# Substitutions in an antibody Fv against a DUF982 protein

The target was a DUF982 domain-containing protein from Rhizobiaceae.

Target sequence: MHSFWWDKSVQLELGNAGKYRDVKSTREAVECLMLRWPHQDGRALAAAKRVCLQALEGKVKTEKARRAFIKAAEEAHLSIRSQ

Starting Fv, with heavy (HC) and light (LC) chains each numbered sequentially: VH: QVQLVQSGAEVKKPGASVKVSCKASGYTFTDYVIHWVRQAPGQGLEWMGYIIPVVGFTKYHQNFKDRVTMTRDTSISTAYMELSRLRSDDTAVYYCARLLVWDPLGQYRSYWGQGTTVTVSS VL: DIVMSQSPSSLSASVGDRVTITCKSSQSLDLGNFDNSYLAWYQQKPGKSPKLLIYWGSSRASGVPDRFSGSGSGTDFTLTISSLQPEDFATYYCQQWDDGFTFGQGTKLEIK

The two are predicted to dock like this:
Amino acid sequence: MHSFWWDKSVQLELGNAGKYRDVKSTREAVECLMLRWPHQDGRALAAAKRVCLQALEGKVKTEKARRAFIKAAEEAHLSIRSQ
Amino acid sequence: QVQLVQSGAEVKKPGASVKVSCKASGYTFTDYVIHWVRQAPGQGLEWMGYIIPVVGFTKYHQNFKDRVTMTRDTSISTAYMELSRLRSDDTAVYYCARLLVWDPLGQYRSYWGQGTTVTVSS
Amino acid sequence: DIVMSQSPSSLSASVGDRVTITCKSSQSLDLGNFDNSYLAWYQQKPGKSPKLLIYWGSSRASGVPDRFSGSGSGTDFTLTISSLQPEDFATYYCQQWDDGFTFGQGTKLEIK
């Protein structure tokens, strides 16, 4: 079990202001959610962590993880661009 | 309560390897990242890398990526750090840690193991 | 590769003094449009594991006295101890966690 690449990346402004990070896999999403997220008390954040971990375990499709990640970013008011 | 209990002190010769263990308790091991940080005598803290236990994903600091391997055994809630091709300047205390963790009590904190002294001498 | 530089490397002060320690990063640690920065401060006493003092640039961790405060943004950050106490003798580290988890080289605070 490694990166679980997504068909479409999510560009996320996380870290340096004005720079978008290209999140291309469930692995990269988990790293963002667990290590760099601005607020740790969101419901969509909790769901995204759970769904991404399930996807890494092979229990759900990676697209479900990608969608949950987008919802967490929207909850946190992070700037995102699909692809 | 969260605890990280590390293996005991080790004395090694140059060129050998060392493997330090870090047993976690008081939380769901697979939910949190484990970091490894070392500190040479009289020196500062040096981040070595992390492992994500649920999947075994690792990231290593550039200075260690050719010599360090971080692993885990989720069945016993234990993380491992192995450093190979040891040299005298690898003499340090090695810590496992959960850094910058939002806990269920709504507080940010870090949790550290007690440290493992590794001495590399001929 | 984010390099963290602290100053001074060591500092002597008296009980009751206001102490300032600075930390510079090689690139901005700001989180988008938020007031938060990927910057933490740790205290380490001899023979002990480090203790988190400040996270997100300025937020105090649990149990940290209010004489400790963090400030700054971008690449320039400051830890301030407003009224130094005898128990504040320690080494202080800044740490970034924007890319990797690198520490500054430390500032040793000695009480006169």

All structures and outcomes here were computed, and none was measured in an assay.

## HC Phe57→Asp + LC Leu29→Ser

One would expect HC Phe57→Asp + LC Leu29→Ser to bind far more weakly than the starting design. HC Phe57, in CDR-H2, had rested against target Met1, Arg27 and Leu56, while LC Leu29 in CDR-L1 only grazed target Asn16. The variant could not be placed reliably on the target. A carboxylate may have suited that partly hydrophobic patch poorly, but the substitutions were not tested separately.

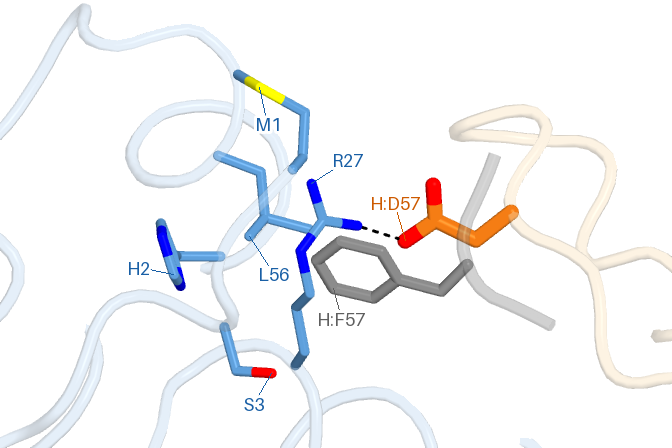
HC Phe57→Asp near target Met1, Arg27 and Leu56, with the old side chain gray, the new one orange and target residues blue. Dashes in these pictures mark polar contacts in a single prediction; only those that persist from model to model count as bonds in the text.

## LC Phe101→Tyr

At a glance, LC Phe101→Tyr seemed to hurt predicted binding. This CDR-L3 phenylalanine had packed against target Leu35, whereas tyrosine made only marginal contact. The added hydroxyl was probably awkward beside an aliphatic side chain. HC Lys59 also moved away from the like charge of target Arg36, apparently without compensating.

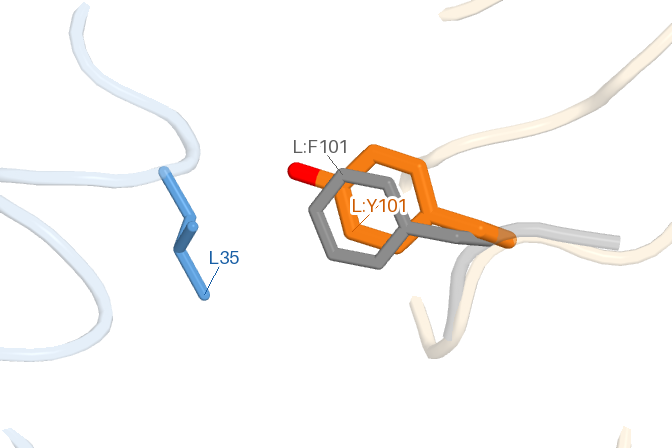
LC Phe101→Tyr beside target Leu35.

## LC Gln27→Asn + LC Ser28→Tyr

Frankly, LC Gln27→Asn + LC Ser28→Tyr looked like a wash in the prediction. In CDR-L1, position 27 stayed at the fringe of target Asn16, while the new tyrosine packed against that residue, which serine had only brushed. Elsewhere, HC Trp102 reached target Asp41 and LC Trp97 hydrogen-bonded to the backbone of target Leu35. The added contacts brought no evident benefit, and the starting design remained the incumbent.

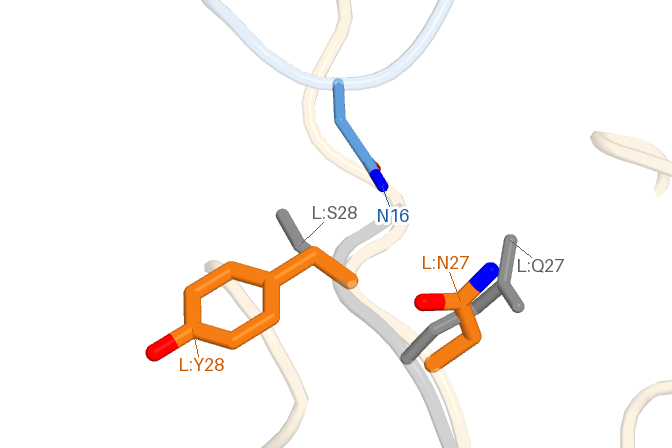
LC Gln27→Asn + LC Ser28→Tyr beside target Asn16.

## LC Gln27→Ser + LC Trp56→Leu

LC Gln27→Ser + LC Trp56→Leu was expected to bind more weakly than the incumbent. LC Trp56 in CDR-L2 had lain against target Pro38, but leucine only skimmed target Pro38 and His39. LC position 27 lost its faint contact with target Asn16, and LC Leu31 came off target Leu14. Aromatic faces pair well with proline rings, so losing the indole was a plausible, though unisolated, cause.

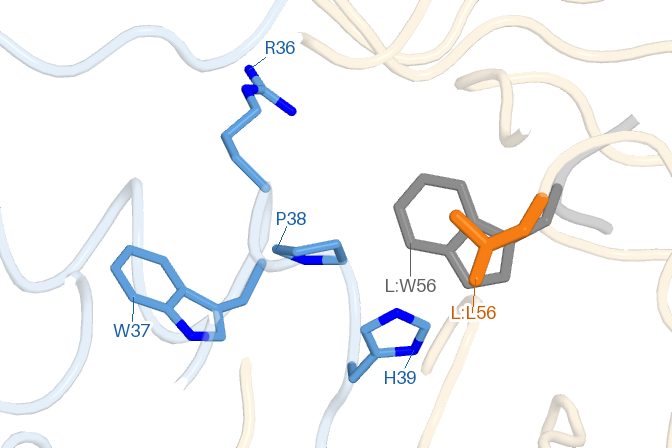
LC Trp56→Leu with target Arg36, Trp37, Pro38 and His39.

## HC Phe57→Leu + LC Asp98→Tyr

HC Phe57→Leu + LC Asp98→Tyr seemed to help modelled binding, and both were carried forward. HC Leu57 kept the packing against target Arg27 but gave up Met1 and Leu56. In CDR-L3, LC Asp98 had formed a salt bridge with target Arg21. Tyrosine instead lay against target Gly15 and Asn16 and hydrogen-bonded to the Asn16 backbone, while its own backbone bonded to target Arg21 and Arg36.

The backbones of LC Ser28 and Asp30 also gained hydrogen bonds to target Asn16. Glycine leaves the main chain accessible to a flat ring, which may explain the fit, although this pair alone could not apportion the credit.

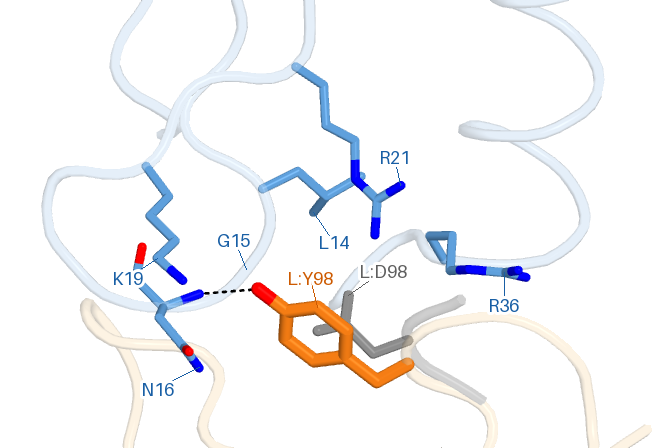
LC Asp98→Tyr among target Gly15, Asn16, Arg21 and Arg36.

## LC Tyr38→Asp

LC Tyr38→Asp looked like a large step backward in predicted binding. This CDR-L1 tyrosine had leaned on target Arg36 and hydrogen-bonded to its backbone; with aspartate, no dependable complex emerged. An acid might seem a natural partner for arginine, but it presumably lacked the ring's reach and packing surface.

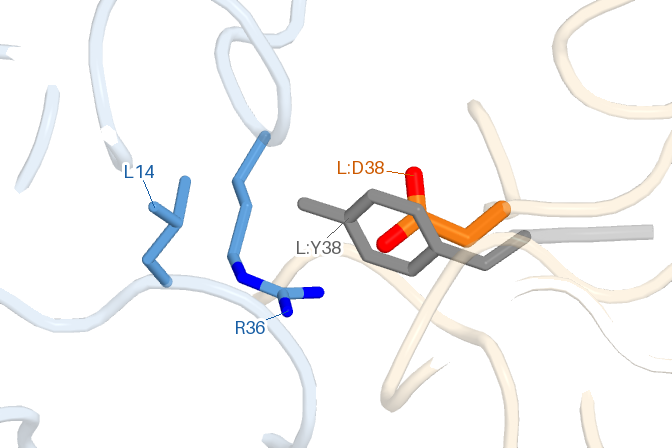
LC Tyr38→Asp with target Leu14 and Arg36.

## LC Tyr98→Asn

One would expect LC Tyr98→Asn to bind less tightly than the incumbent. Asparagine kept the backbone bonds to target Arg21 and Arg36 and hydrogen-bonded through its side chain to target Asn16 and Arg21. However, the packing against target Gly15 and Asn16 disappeared, as did the backbone bonds from LC Ser28 and Asp30 to Asn16. Polar contacts apparently could not replace the ring.

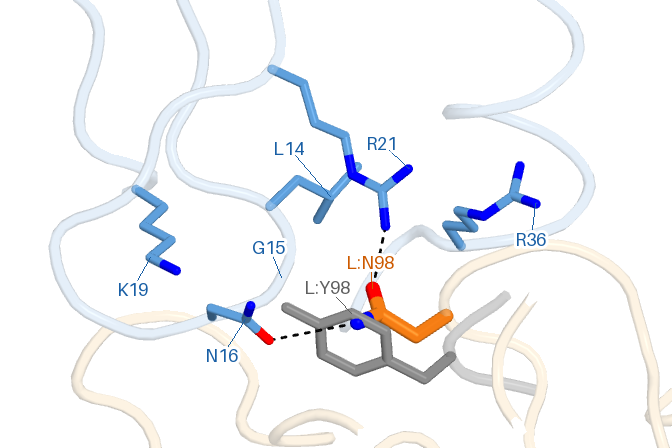
LC Tyr98→Asn among target Gly15, Asn16, Arg21 and Arg36.

## HC Tyr50→Val + LC Trp97→Met

In brief, HC Tyr50→Val + LC Trp97→Met seemed to hurt computed binding badly. HC Tyr50 in CDR-H2 had hydrogen-bonded to target Glu31 and packed against Glu31 and Leu35; valine retained only Leu35. In CDR-L3, methionine lost the tryptophan's light contact with target Leu35 and Arg36.

Contacts shifted elsewhere too: LC Asp99 gained a salt bridge to target Arg36, while HC Leu57 left target Arg27 and HC Trp102 left target Gln40. Losing Glu31 probably mattered, but either substitution could have contributed.

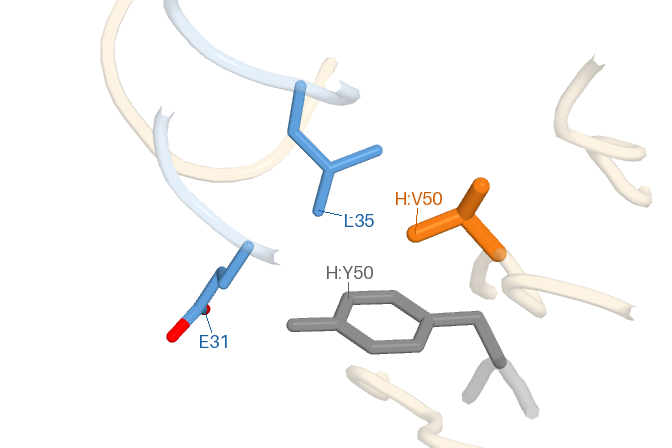
HC Tyr50→Val beside target Glu31 and Leu35.

## LC Ser28→Asp + LC Leu29→Gln

LC Ser28→Asp + LC Leu29→Gln looked like a setback in the prediction. LC Ser28 had bonded to target Asn16 through both backbone and side chain, and LC Leu29 had grazed it. Neither replacement held a steady contact. LC Asp30 also lost its main-chain pairing with Asn16, and LC Leu31 left target Leu14 and Pro38, suggesting that this stretch of CDR-L1 had loosened.

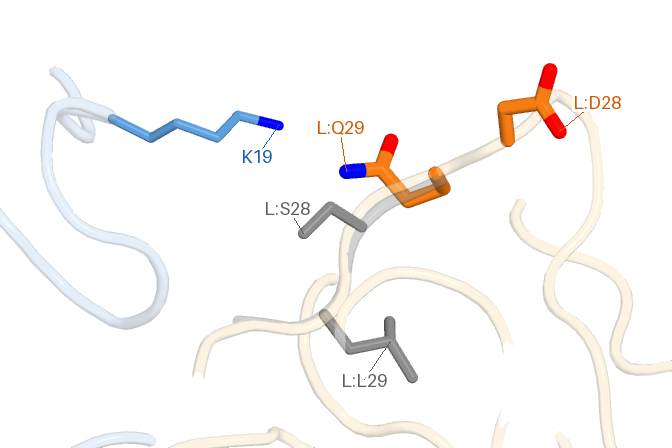
LC Ser28→Asp + LC Leu29→Gln near target Lys19, with the old binder superimposed on the new pose.

## HC Tyr50→His + LC Tyr98→Lys

HC Tyr50→His + LC Tyr98→Lys was expected to bind far more weakly than the incumbent. Histidine lost the bond to target Glu31 and scarcely reached Leu35. Lysine still packed against target Gly15 and bonded to Asn16 and Arg36, but hydrogen bonds from LC Ser28 and Asp30 to Asn16 were lost. Neither replacement reproduced its tyrosine's combination of packing and hydrogen bonding, so both may have been costly.

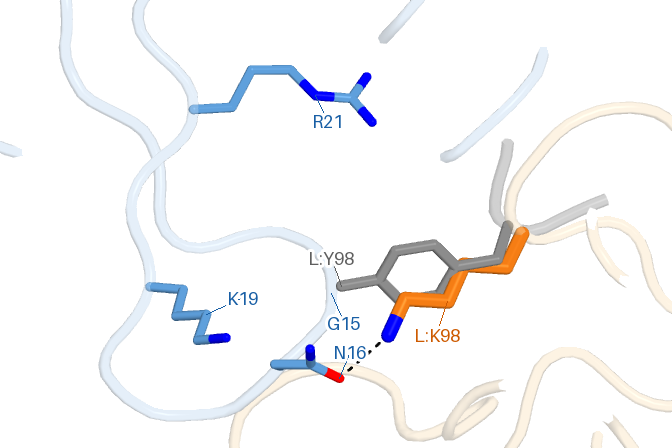
LC Tyr98→Lys with target Gly15, Asn16, Lys19 and Arg21.

## LC Tyr98→Trp

LC Tyr98→Trp seemed to weaken predicted binding. The indole packed against target Gly15 and Arg21, and the backbone bonds survived. Tyrosine's contacts with target Asn16 went, however, along with the backbone bonds from LC Ser28 and Asp30 to that residue. The site appeared to prefer the shape and hydroxyl of a phenol over aromatic bulk alone.

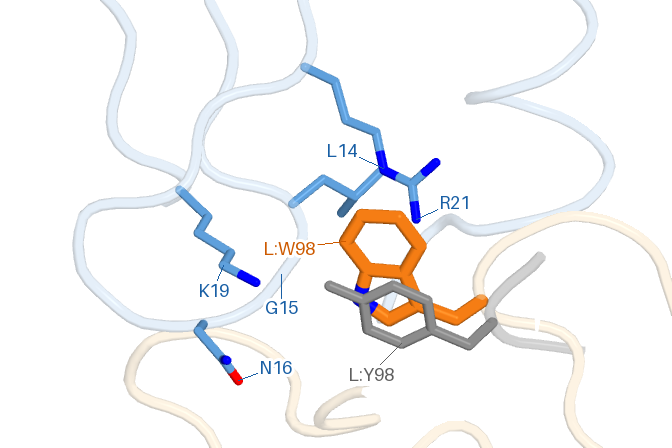
LC Tyr98→Trp among target Leu14, Gly15, Asn16 and Arg21.

## HC Tyr50→Lys + LC Phe34→Leu

Honestly, HC Tyr50→Lys + LC Phe34→Leu looked like a major loss in modelled binding. HC Tyr50 had engaged target Glu31 and Leu35, and LC Phe34 in CDR-L1 had nestled against target Pro38, His39 and Leu78. The variant gave no trustworthy pose, so nothing supported a new lysine salt bridge to Glu31. Removing either ring could have been responsible.

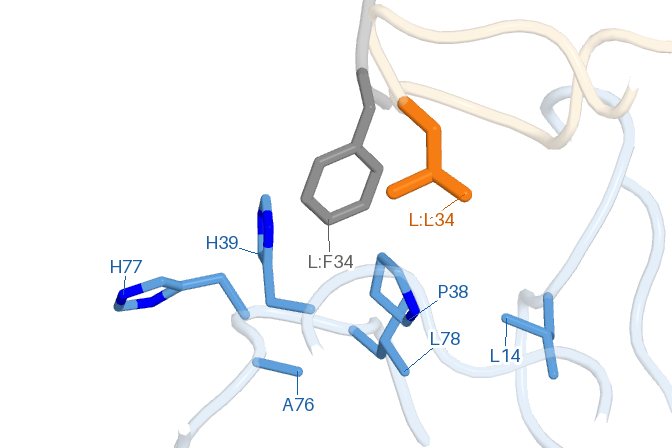
LC Phe34→Leu near target Pro38, His39 and Leu78, with the variant superimposed on the earlier design's pose.

## LC Asn33→Ser

One would expect LC Asn33→Ser to bind about as tightly as the incumbent. This CDR-L1 asparagine had only brushed target Glu13 and Ser79, and serine made no persistent contact. There was probably little to lose at so peripheral a position, and the substitution was not kept.

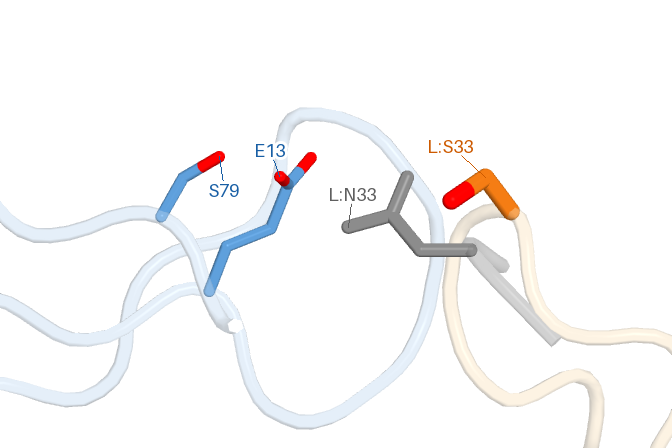
LC Asn33→Ser with target Glu13 and Ser79.

## HC Tyr32→Leu

HC Tyr32→Leu seemed to help predicted binding and joined the incumbent. Tyrosine and leucine at this CDR-H1 position both made only glancing contact with target Met34, so the contacts did not explain the gain.

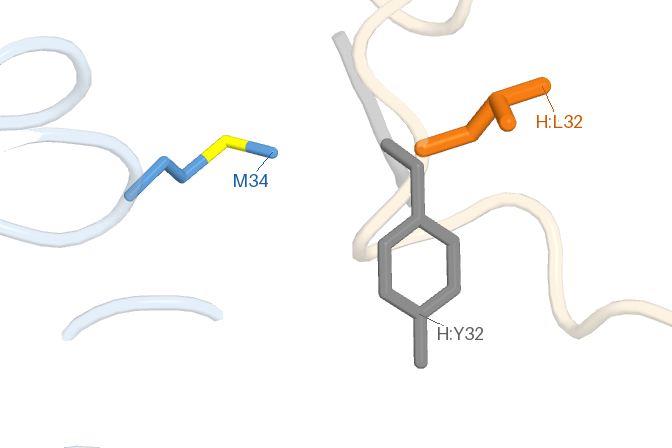
HC Tyr32→Leu beside target Met34.

## LC Asn36→Lys

LC Asn36→Lys looked like an improvement in computed binding and was carried forward. Asparagine at this CDR-L1 position had made no lasting contact, whereas lysine hydrogen-bonded to the backbone of target Pro38. The longer side chain presumably brought a donor within reach of the carbonyl.

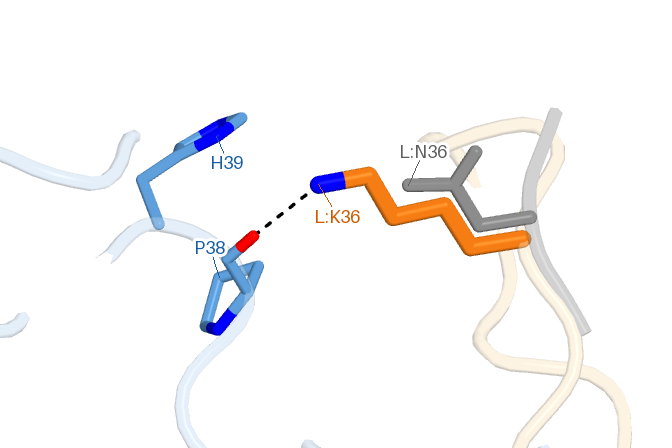
LC Asn36→Lys with target Pro38 and His39.

## LC Lys36→Leu + LC Tyr98→Asp

LC Lys36→Leu + LC Tyr98→Asp was expected to bind more weakly than the incumbent. Leucine, lacking a side-chain donor, merely grazed target Pro38, and LC Phe34 came off target His39. Aspartate restored the salt bridge to target Arg21 but surrendered the contacts with Gly15 and Asn16. The ion pair apparently did not cover the combined losses.

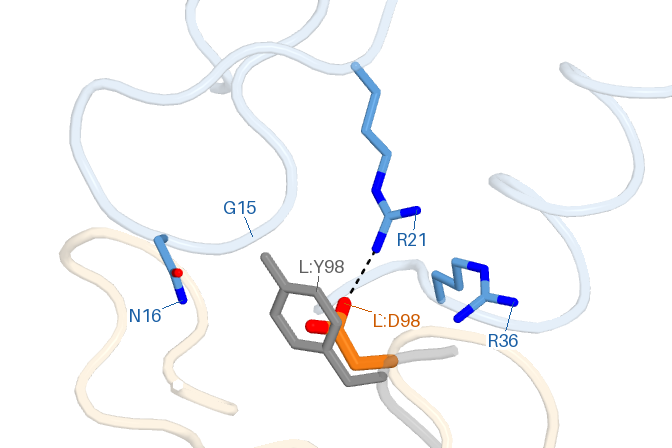
LC Tyr98→Asp among target Gly15, Asn16, Arg21 and Arg36.

## HC Thr58→Trp

HC Thr58→Trp looked neutral in the prediction and was not kept. The backbone of this CDR-H2 threonine had hydrogen-bonded to target Arg27, while tryptophan found no stable contact. That bond therefore seemed to contribute little.

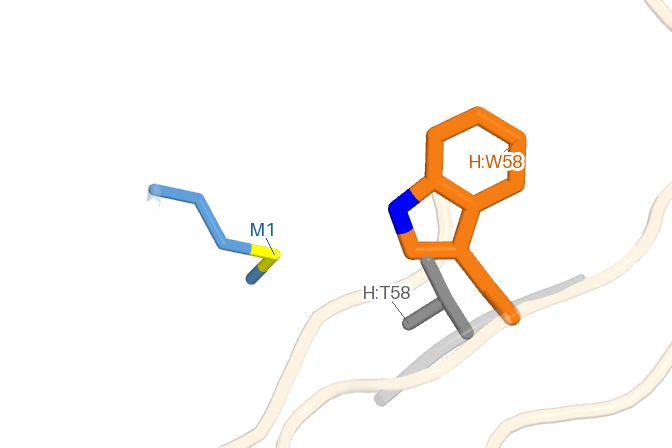
HC Thr58→Trp near target Met1.

## The final design and what the target wants

The best design carried HC Tyr32→Leu + HC Phe57→Leu + LC Asn36→Lys + LC Asp98→Tyr and was predicted to bind far better than the start.

Final sequence: VH: QVQLVQSGAEVKKPGASVKVSCKASGYTFTDLVIHWVRQAPGQGLEWMGYIIPVVGLTKYHQNFKDRVTMTRDTSISTAYMELSRLRSDDTAVYYCARLLVWDPLGQYRSYWGQGTTVTVSS VL: DIVMSQSPSSLSASVGDRVTITCKSSQSLDLGNFDKSYLAWYQQKPGKSPKLLIYWGSSRASGVPDRFSGSGSGTDFTLTISSLQPEDFATYYCQQWYDGFTFGQGTKLEIK

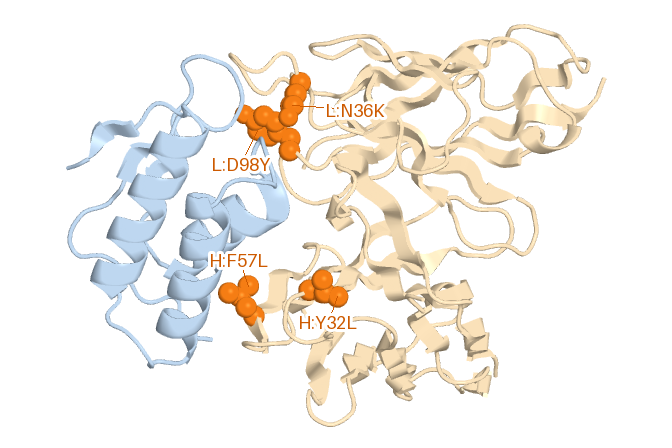
The final complex, with the target pale blue, the binder pale orange and side chains that differ from the start as orange spheres.

Along target Gly15 and Asn16, the predictions favored tyrosine at LC 98 over asparagine or tryptophan, with LC Ser28 and Asp30 hydrogen-bonding alongside. Around target Arg36 and Pro38, they favored LC Tyr38 and a long donor, lysine, at LC 36. The rings of LC Phe34 and Trp56 also seemed worth keeping, though that evidence came from paired substitutions.

At target Glu31 and Leu35, the predictions favored a plain hydrophobic ring at LC 101 and, again from pairs, tyrosine at HC 50. Leucine served at HC 57 and was preferred at HC 32 for reasons that remained unclear, while LC 33 and HC 58 tolerated the changes tried.

The predictions argued against trading interface rings for charged or small polar side chains, even beside an opposite charge, and against disturbing CDR-L1 where it ran along target Asn16.